# Nanobody mutations against a ricin B lectin domain-containing protein

The target is a ricin B lectin domain-containing protein, with this sequence: MFNKPYFLILNLAVGGYWPGDPDGNTVFPQQLVVDHVSVTTGDSPAGRAIRGLAGKCVDVAGANTANGTAVQLYDCNGTSAQNWTVGSDGTVRALGKCLDVASGGTADGTPVQLWDCNGSAAQKWVVTGARDIVNPQADKCLDVTGNSSANATRLQIWTCTGAANQKWTVG

The starting nanobody, numbered sequentially along its chain: DVQLQESGGGLVQAGGSLRLSCAASGSLSSFFSVGWWRQAPGKEREFVARINFLGITTLADSVKGRFTISIDSAENTLALQMNRLKPEDTAVYYCFAEDAEEYWGQGTQVTVSS

Structure prediction before any mutation:
Amino acid sequence: MFNKPYFLILNLAVGGYWPGDPDGNTVFPQQLVVDHVSVTTGDSPAGRAIRGLAGKCVDVAGANTANGTAVQLYDCNGTSAQNWTVGSDGTVRALGKCLDVASGGTADGTPVQLWDCNGSAAQKWVVTGARDIVNPQADKCLDVTGNSSANATRLQIWTCTGAANQKWTVG
Amino acid sequence: DVQLQESGGGLVQAGGSLRLSCAASGSLSSFFSVGWWRQAPGKEREFVARINFLGITTLADSVKGRFTISIDSAENTLALQMNRLKPEDTAVYYCFAEDAEEYWGQGTQVTVSS
């Protein structure tokens, strides 16, 4: 039973800085100035990109909605395959389905996939202040396999290491 | 503001034991994880152990079987029991807590002599 109050997160992300995007597309914001914060109850969160290693995005392979479809790192492209909603129920959703740890596994290297939302612990995630996305039941981080920034690199869960291939920015 | 204060560090001979404690100004049960990291001279800070809000504990491979992490809810303290200490366990040990933000203690020195 989830019984914890919600937190307001105000964060400055340095997307795309570490790995250079091709041809100087690197964005380096120098400052975030917050003039006002407004909280509106009852609003559904709009979908967001989840950005990680090399400034790339969490992506549903081929925008395929079949259960078991790979979730991967891919160039950010603004499509529905990269449009994720982080729900208050702990789910991370795209294309009407949930980010899912395959077979409810807890071992390092267990692949992450798209699956019908079913309420299971395999589909519960926490976005931390350390910019990790953690599956609490496994106590492991969403991880870009092999620290490879190549497009279509599968995502997995792995022991949280603090390394760049486990750091994510939502939105 | 969350404050974390470690205690229990010191000098111990190889094979010995130490127990580190961390007192928090806020309830430890309000974080999604609490734990310990350490930093040896000239090295990157490295993960040691943590407990998340579901009570799942995770330990680094290098300390499994030797270290135990626990929370005393009545005293609101996080503990690290360190047994069969080795010289390579010598480091500054930091208490760590996180929710939407990261909170770090000041660190306590553990020195394991051969």

All the structures and binding effects here are predictions, and none has been measured.

## A100Y

We begin in the nanobody's CDR3, where A100 only grazes the target's G129. Replacing it with tyrosine gives a variant that scores below the starting design, which remains the current lead.

No reliable binding pose emerges, so we have no new contacts to inspect. A large aromatic ring may be hard to fit where a methyl group sits beside the target's loop.

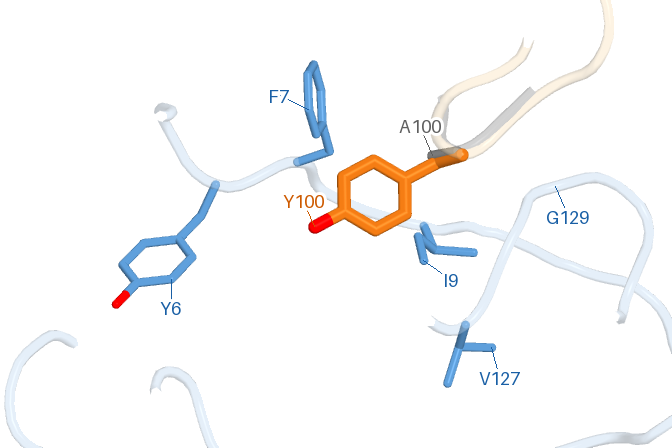
A100Y is overlaid on the earlier pose near target residues V127 and G129, with the old side chain in gray, the new one in orange and the target in blue. These views use one predicted model apiece and draw its polar contacts as dashes; the text follows the consensus of the predictions, so the two can differ.

## F32Y

In CDR1, F32 rests against V126 and T128 on a strand of the target. F32Y adds just a hydroxyl to that ring, and the variant scores below the current lead.

Its placement on the target is uncertain. Phenylalanine suits the methyl groups of valine and threonine, and a hydroxyl pushed into that setting might lack room or a hydrogen-bond partner.

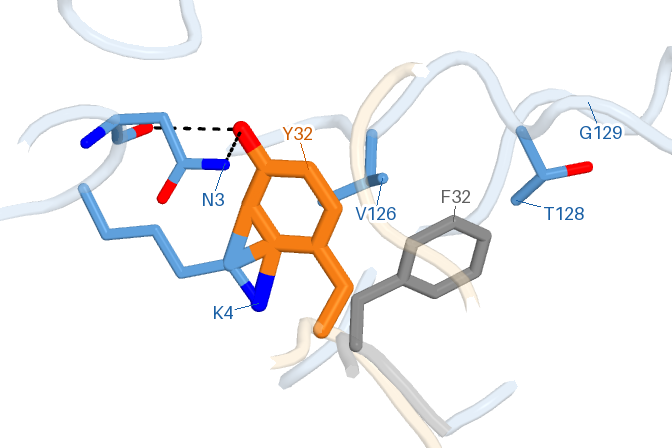
F32Y is shown with target residues V126, T128 and G129.

## T58R

The binder's T58, in CDR2, makes a hydrogen bond to the target's D139. Would arginine, with its positive charge, do better beside an aspartate? T58R scores below the current lead, and we keep the threonine.

The model cannot settle on a pose. Arginine may overshoot a partner that threonine reaches comfortably, and the binder's R50 already offers D139 a positive charge.

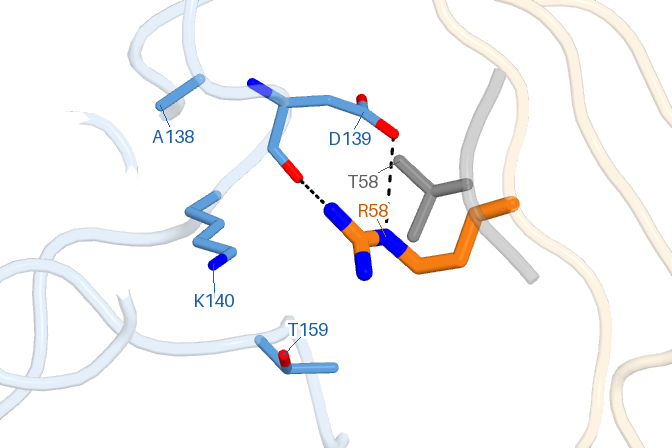
T58R is shown with target residues A138, D139, K140 and T159.

## E98D

Back in CDR3, E98 lies against the target's T128. E98D keeps the negative charge and shortens the side chain by one carbon. This variant scores above the starting design and becomes the current lead.

D98 still packs against T128, but now also forms hydrogen bonds to it and to the backbone of the target's G129. Two framework residues join in: the binder's W37 meets the target's T161, and the binder's F47 meets T159. The shorter side chain probably puts its carboxylate at a better distance for those bonds. There is one possible liability, since D98 sits near the target's D132, which is also negative.

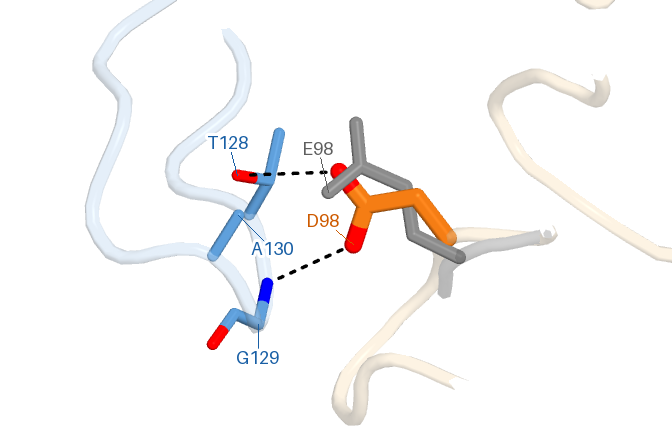
E98D is shown with target residues T128, G129 and A130, with the old binder overlaid on the new pose.

## F32M

In the current lead, the binder's F32 covers a wider patch of the target: V126, T128, V134 and P136. Methionine is hydrophobic too, but flexible. With F32M, the design scores far below the current lead.

There is no dependable pose to examine. Taken with F32Y, this suggests that the patch favors a flat, rigid ring with no polar tip.

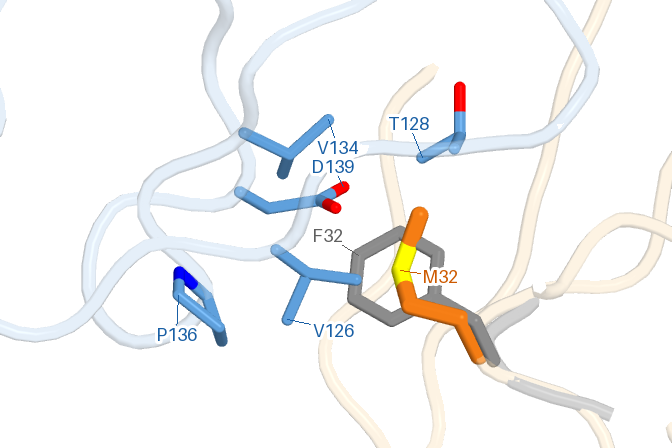
F32M is shown among target residues V126, T128, V134 and P136.

## F31K

Next door in CDR1, F31 has no lasting contact with the target. We exchange it for lysine, and the result scores far below the current lead.

The variant cannot be placed with confidence, and the contacts do not explain why. One possibility is that F31 supports the loop that presents F32.

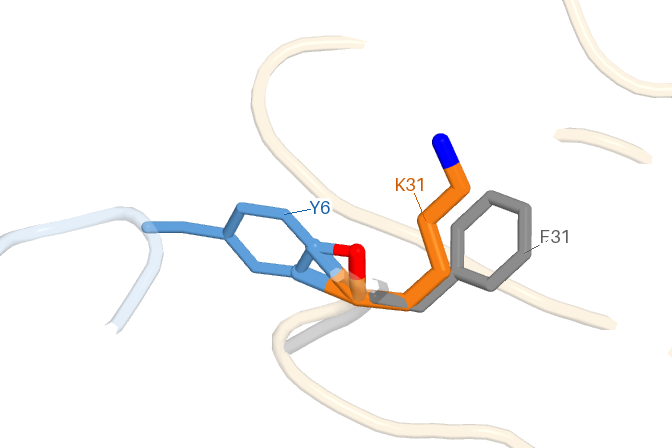
F31K is shown with the target's Y6.

## I56R

The binder's I56, in CDR2, leans on the target's Q137. I56R trades a compact, branched hydrophobic group for a long, charged one. It scores far below the current lead, so isoleucine stays.

No trustworthy complex is predicted. Arginine may be unable to reproduce the close packing of isoleucine, even with the target's acidic D139 nearby.

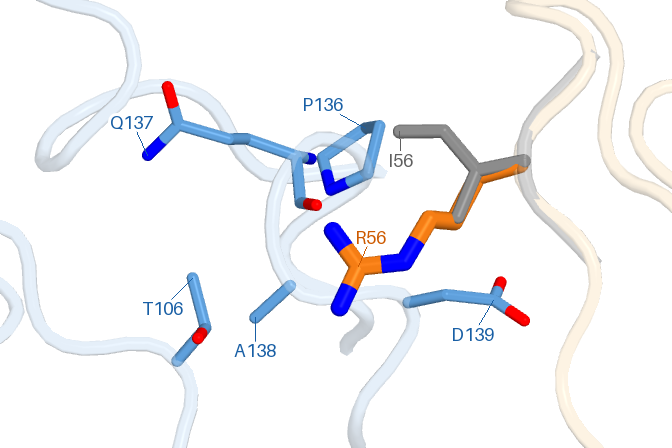
I56R is overlaid on the earlier pose beside target residues P136, Q137, A138 and D139.

## S33R + R50N

Here two mutations arrive together. S33, in CDR1, makes no consistent contact with the target, while R50, in CDR2, forms a salt bridge with the target's D139 and packs against its C160. The pair scores far above the current lead, and we carry both forward alongside E98D.

The nanobody shifts on the target. Its new R33 forms a salt bridge with D132 and a hydrogen bond to T128, while its N50 holds D139 through a hydrogen bond. The binder's F32 picks up the target's Y17, and the like-charge encounter between the binder's D98 and the target's D132 disappears.

In effect, the positive charge has moved from one target aspartate to another. That plausibly eases a repulsion while leaving D139 with a partner, although this variant cannot divide the credit between the two mutations.

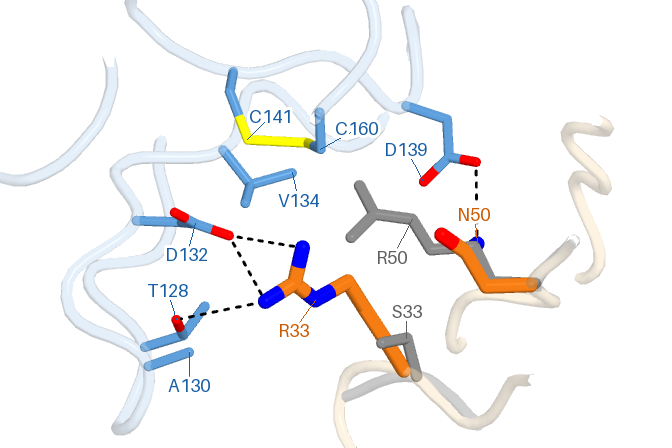
S33R + R50N is shown with target residues T128, D132, V134, D139 and C160.

## F96H

At the base of CDR3, F96 packs against the target's A130. Histidine puts a smaller, more polar ring there. F96H scores above the current lead and takes its place.

H96 itself has no persistent contact with the target. Instead, the binder's D98 now packs against A130 and makes hydrogen bonds to the backbone of both G129 and A130. Meanwhile, the binder's F32 lets go of the target's Y17, and its R33 loses the hydrogen bond to T128. The benefit seems to be indirect: a smaller neighbor may let D98 settle into the target's loop.

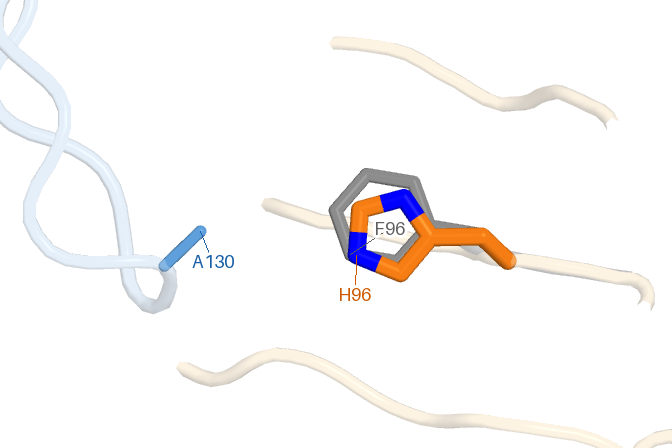
F96H is shown beside the target's A130.

## F53Y + E101A

F53, in CDR2, sits against the target's P136, and E101, in CDR3, just brushes its G129. When we make F53Y + E101A, the design scores about level with the current lead, and neither mutation is carried forward.

The contacts are much the same, with Y53 on P136 and A101 skimming G129. Either aromatic ring can pack against proline, and the glutamate probably contributes little, though opposing effects could be cancelling out.

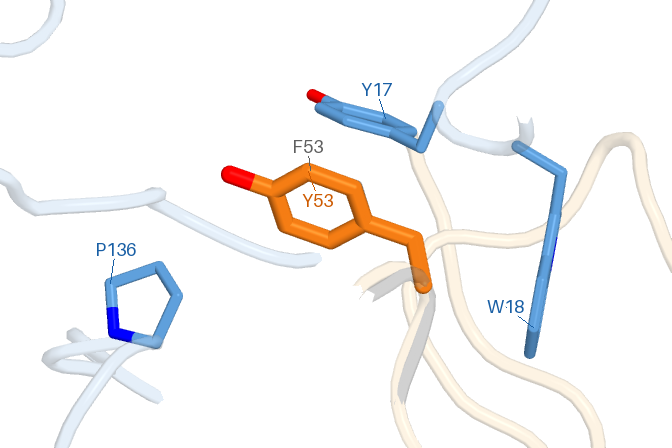
F53Y is shown with target residues Y17, W18 and P136, with the old binder overlaid on the new pose.

## N50A

Now consider the binder's N50, which makes a hydrogen bond to the target's D139. Trimming it to alanine yields a variant that scores below the current lead.

A50 no longer engages the target. The binder's R33 leaves D132, forming a salt bridge with D139 and packing against C160 instead, and the binder's D98 again faces the like charge of D132. So asparagine may do two jobs: it satisfies D139, and it thereby leaves R33 free to pair with D132.

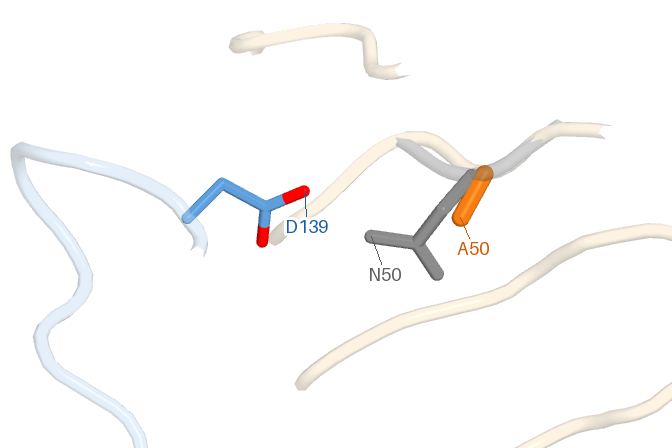
N50A is shown beside the target's D139.

## I56R with R33, N50 and H96

We return to I56R, this time in a binder that has R33, N50 and H96. The isoleucine still rests on the target's Q137. Once more, the variant scores far below the current lead.

The pose is again unresolved. Seeing this in two backgrounds suggests that arginine is a poor local fit, whether or not position 50 carries a charge.

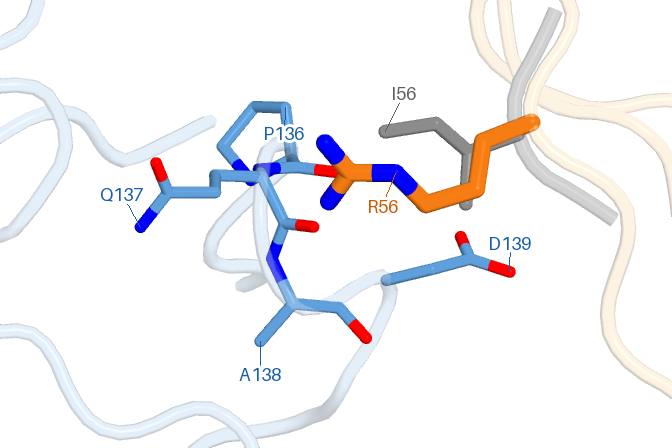
I56R is overlaid on the current lead's pose with target residues P136, Q137, A138 and D139.

## R33K

The binder's R33 packs against the target's D132 and forms a salt bridge with it. Lysine keeps the positive charge. R33K scores far below the current lead.

K33 makes only glancing contact with the target's D132, V134 and C160. The salt bridge is gone, and the binder's D98 is back near the negative charge of D132. Charge alone is evidently insufficient, and arginine's longer reach and broad guanidinium group probably make the pairing possible.

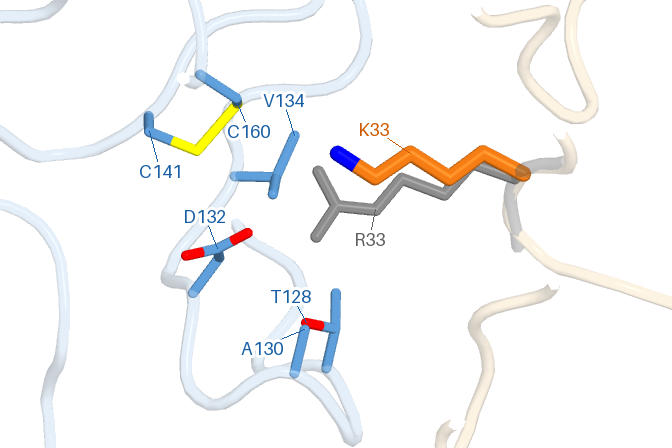
R33K is shown with target residues T128, D132, V134 and C160.

## N52I

In CDR2, N52 makes hydrogen bonds to the backbone of the target's P136 and to D139, which it also packs against. Isoleucine is similar in size but nonpolar. This substitution scores below the current lead.

I52 touches both P136 and D139 but cannot form those hydrogen bonds. The pose shifts, and the binder's F47, L54 and I56 lose their contacts with the target's T159, P136 and Q137, respectively. The asparagine's bonds appear to hold the surrounding interface in register.

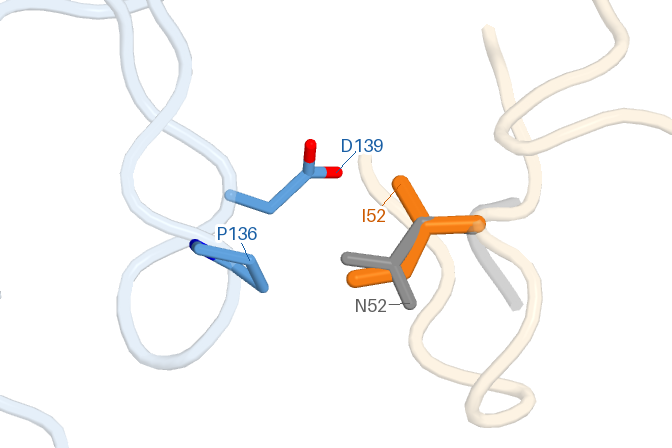
N52I is shown with target residues P136 and D139.

## R33K + N50I

This variant changes the partners of both target aspartates: the binder's R33, salt-bridged to D132, and its N50, hydrogen-bonded to D139. Together, R33K + N50I score far below the current lead.

The prediction finds no convincing pose. R33K already fares badly on its own, so we cannot isolate the effect of N50I, although an isoleucine side chain has no hydrogen bond to offer D139.

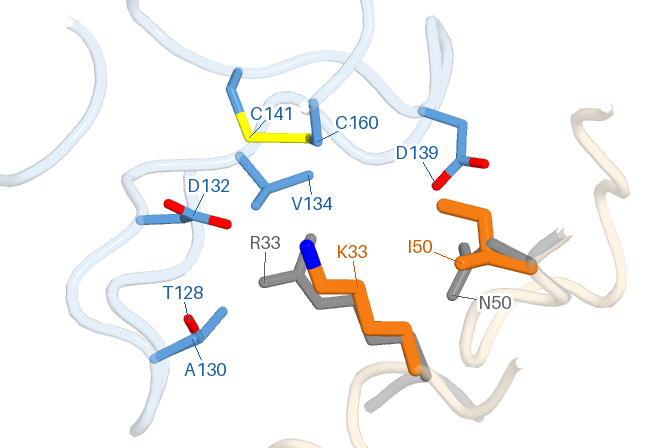
R33K + N50I is overlaid on the earlier pose with target residues T128, D132, D139 and C160.

## D98E

The binder's D98 packs against the target's T128 and A130, with hydrogen bonds to T128 and to the backbone of G129 and A130. D98E restores the original glutamate, and it scores far below the current lead.

We get no reliable pose. Aspartate has now come out ahead of glutamate in both directions, which suggests that one extra carbon takes the carboxylate out of position.

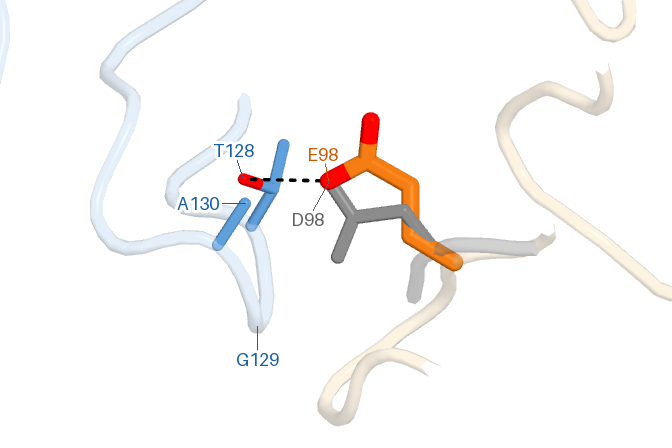
D98E is shown with target residues T128, G129 and A130.

## F32Y + D98N

The binder's F32 covers the target's V126, T128, V134 and P136, while its D98 is hydrogen-bonded along T128, G129 and A130. One gains a hydroxyl, and the other becomes a neutral amide. The combination scores far below the current lead.

How it would sit on the target is unclear. Asparagine may accept those hydrogen bonds less well than aspartate, but F32Y was already unfavorable in the starting design, so the loss cannot be assigned to D98N.

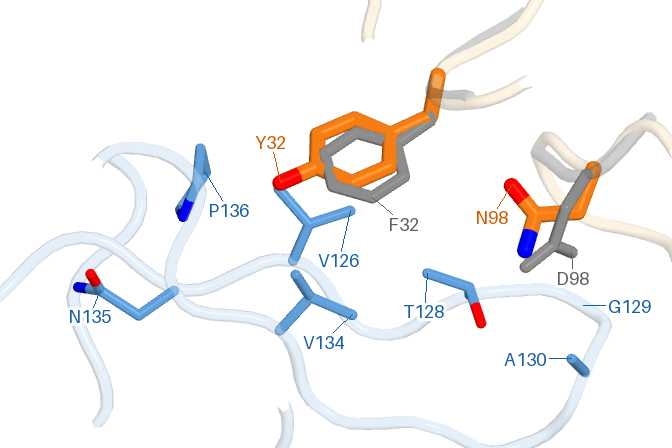
F32Y + D98N is overlaid on the earlier pose with target residues V126, T128, G129, A130, V134 and P136.

## A100G

The binder's A100 still makes only faint contact with the target's G129. Removing its methyl group with A100G gives a design that scores far below the current lead.

No pose is predicted with confidence, and so slight a contact hardly explains the drop. Glycine may loosen CDR3 next to D98 and D99. Since tyrosine also does poorly here, the position seems to favor a small side chain that still restrains the backbone.

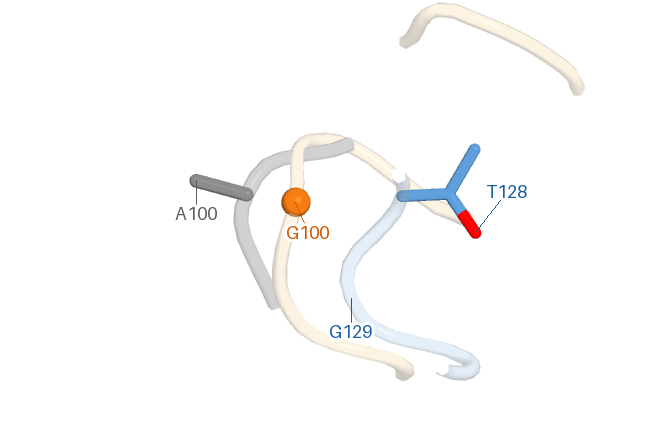
A100G is overlaid on the earlier pose beside target residues T128 and G129.

## What the predictions favor against this target

The best design carries S33R + R50N + F96H + E98D. It scores far above the starting nanobody, and its interface is predicted with confidence.

Its sequence is: DVQLQESGGGLVQAGGSLRLSCAASGSLSSFFRVGWWRQAPGKEREFVANINFLGITTLADSVKGRFTISIDSAENTLALQMNRLKPEDTAVYYCHADDAEEYWGQGTQVTVSS

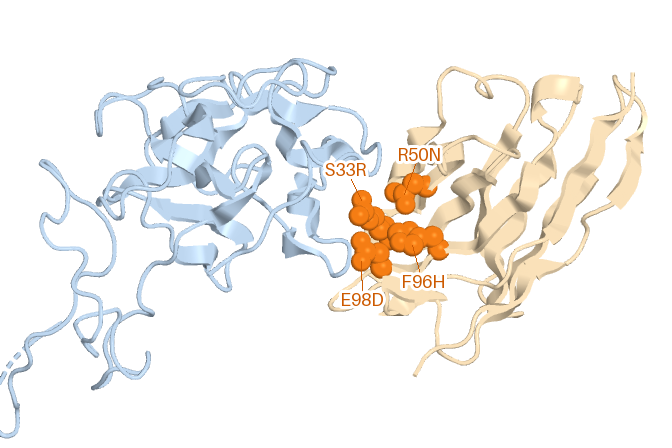
The whole final complex is shown with the target in pale blue, the binder in pale orange and the side chains that differ from the start as orange spheres.

The predictions favor a distinct partner for each of two target aspartates. D132 is best served by arginine at binder position 33. D139 is served by neutral hydrogen-bond donors, the binder's N50, N52 and T58, with N52 also holding the backbone of the target's P136.

The target's stretch from T128 to A130 favors a short acidic side chain at binder position 98, with histidine preferred over phenylalanine at 96 and alanine kept at 100. The binder's D99 adds a backbone hydrogen bond to G129, and its E102 packs against G129 and A130.

The target patch formed by V126, T128, V134 and P136 favors phenylalanine at binder position 32. Further packing comes from the binder's F53 and L54 on P136, I56 on Q137, W37 on T161 and G162, and F47 on T159.

On the binder, the predictions argue against arginine at 56 or 58, against losing the polar groups at 50 or 52, and against lysine at 31 or glycine at 100, even though those last two positions have little or no target contact. They also warn against swaps that look conservative, such as F32Y, R33K and D98E. For predicted binding to this target, a side chain's length and shape matter along with its charge.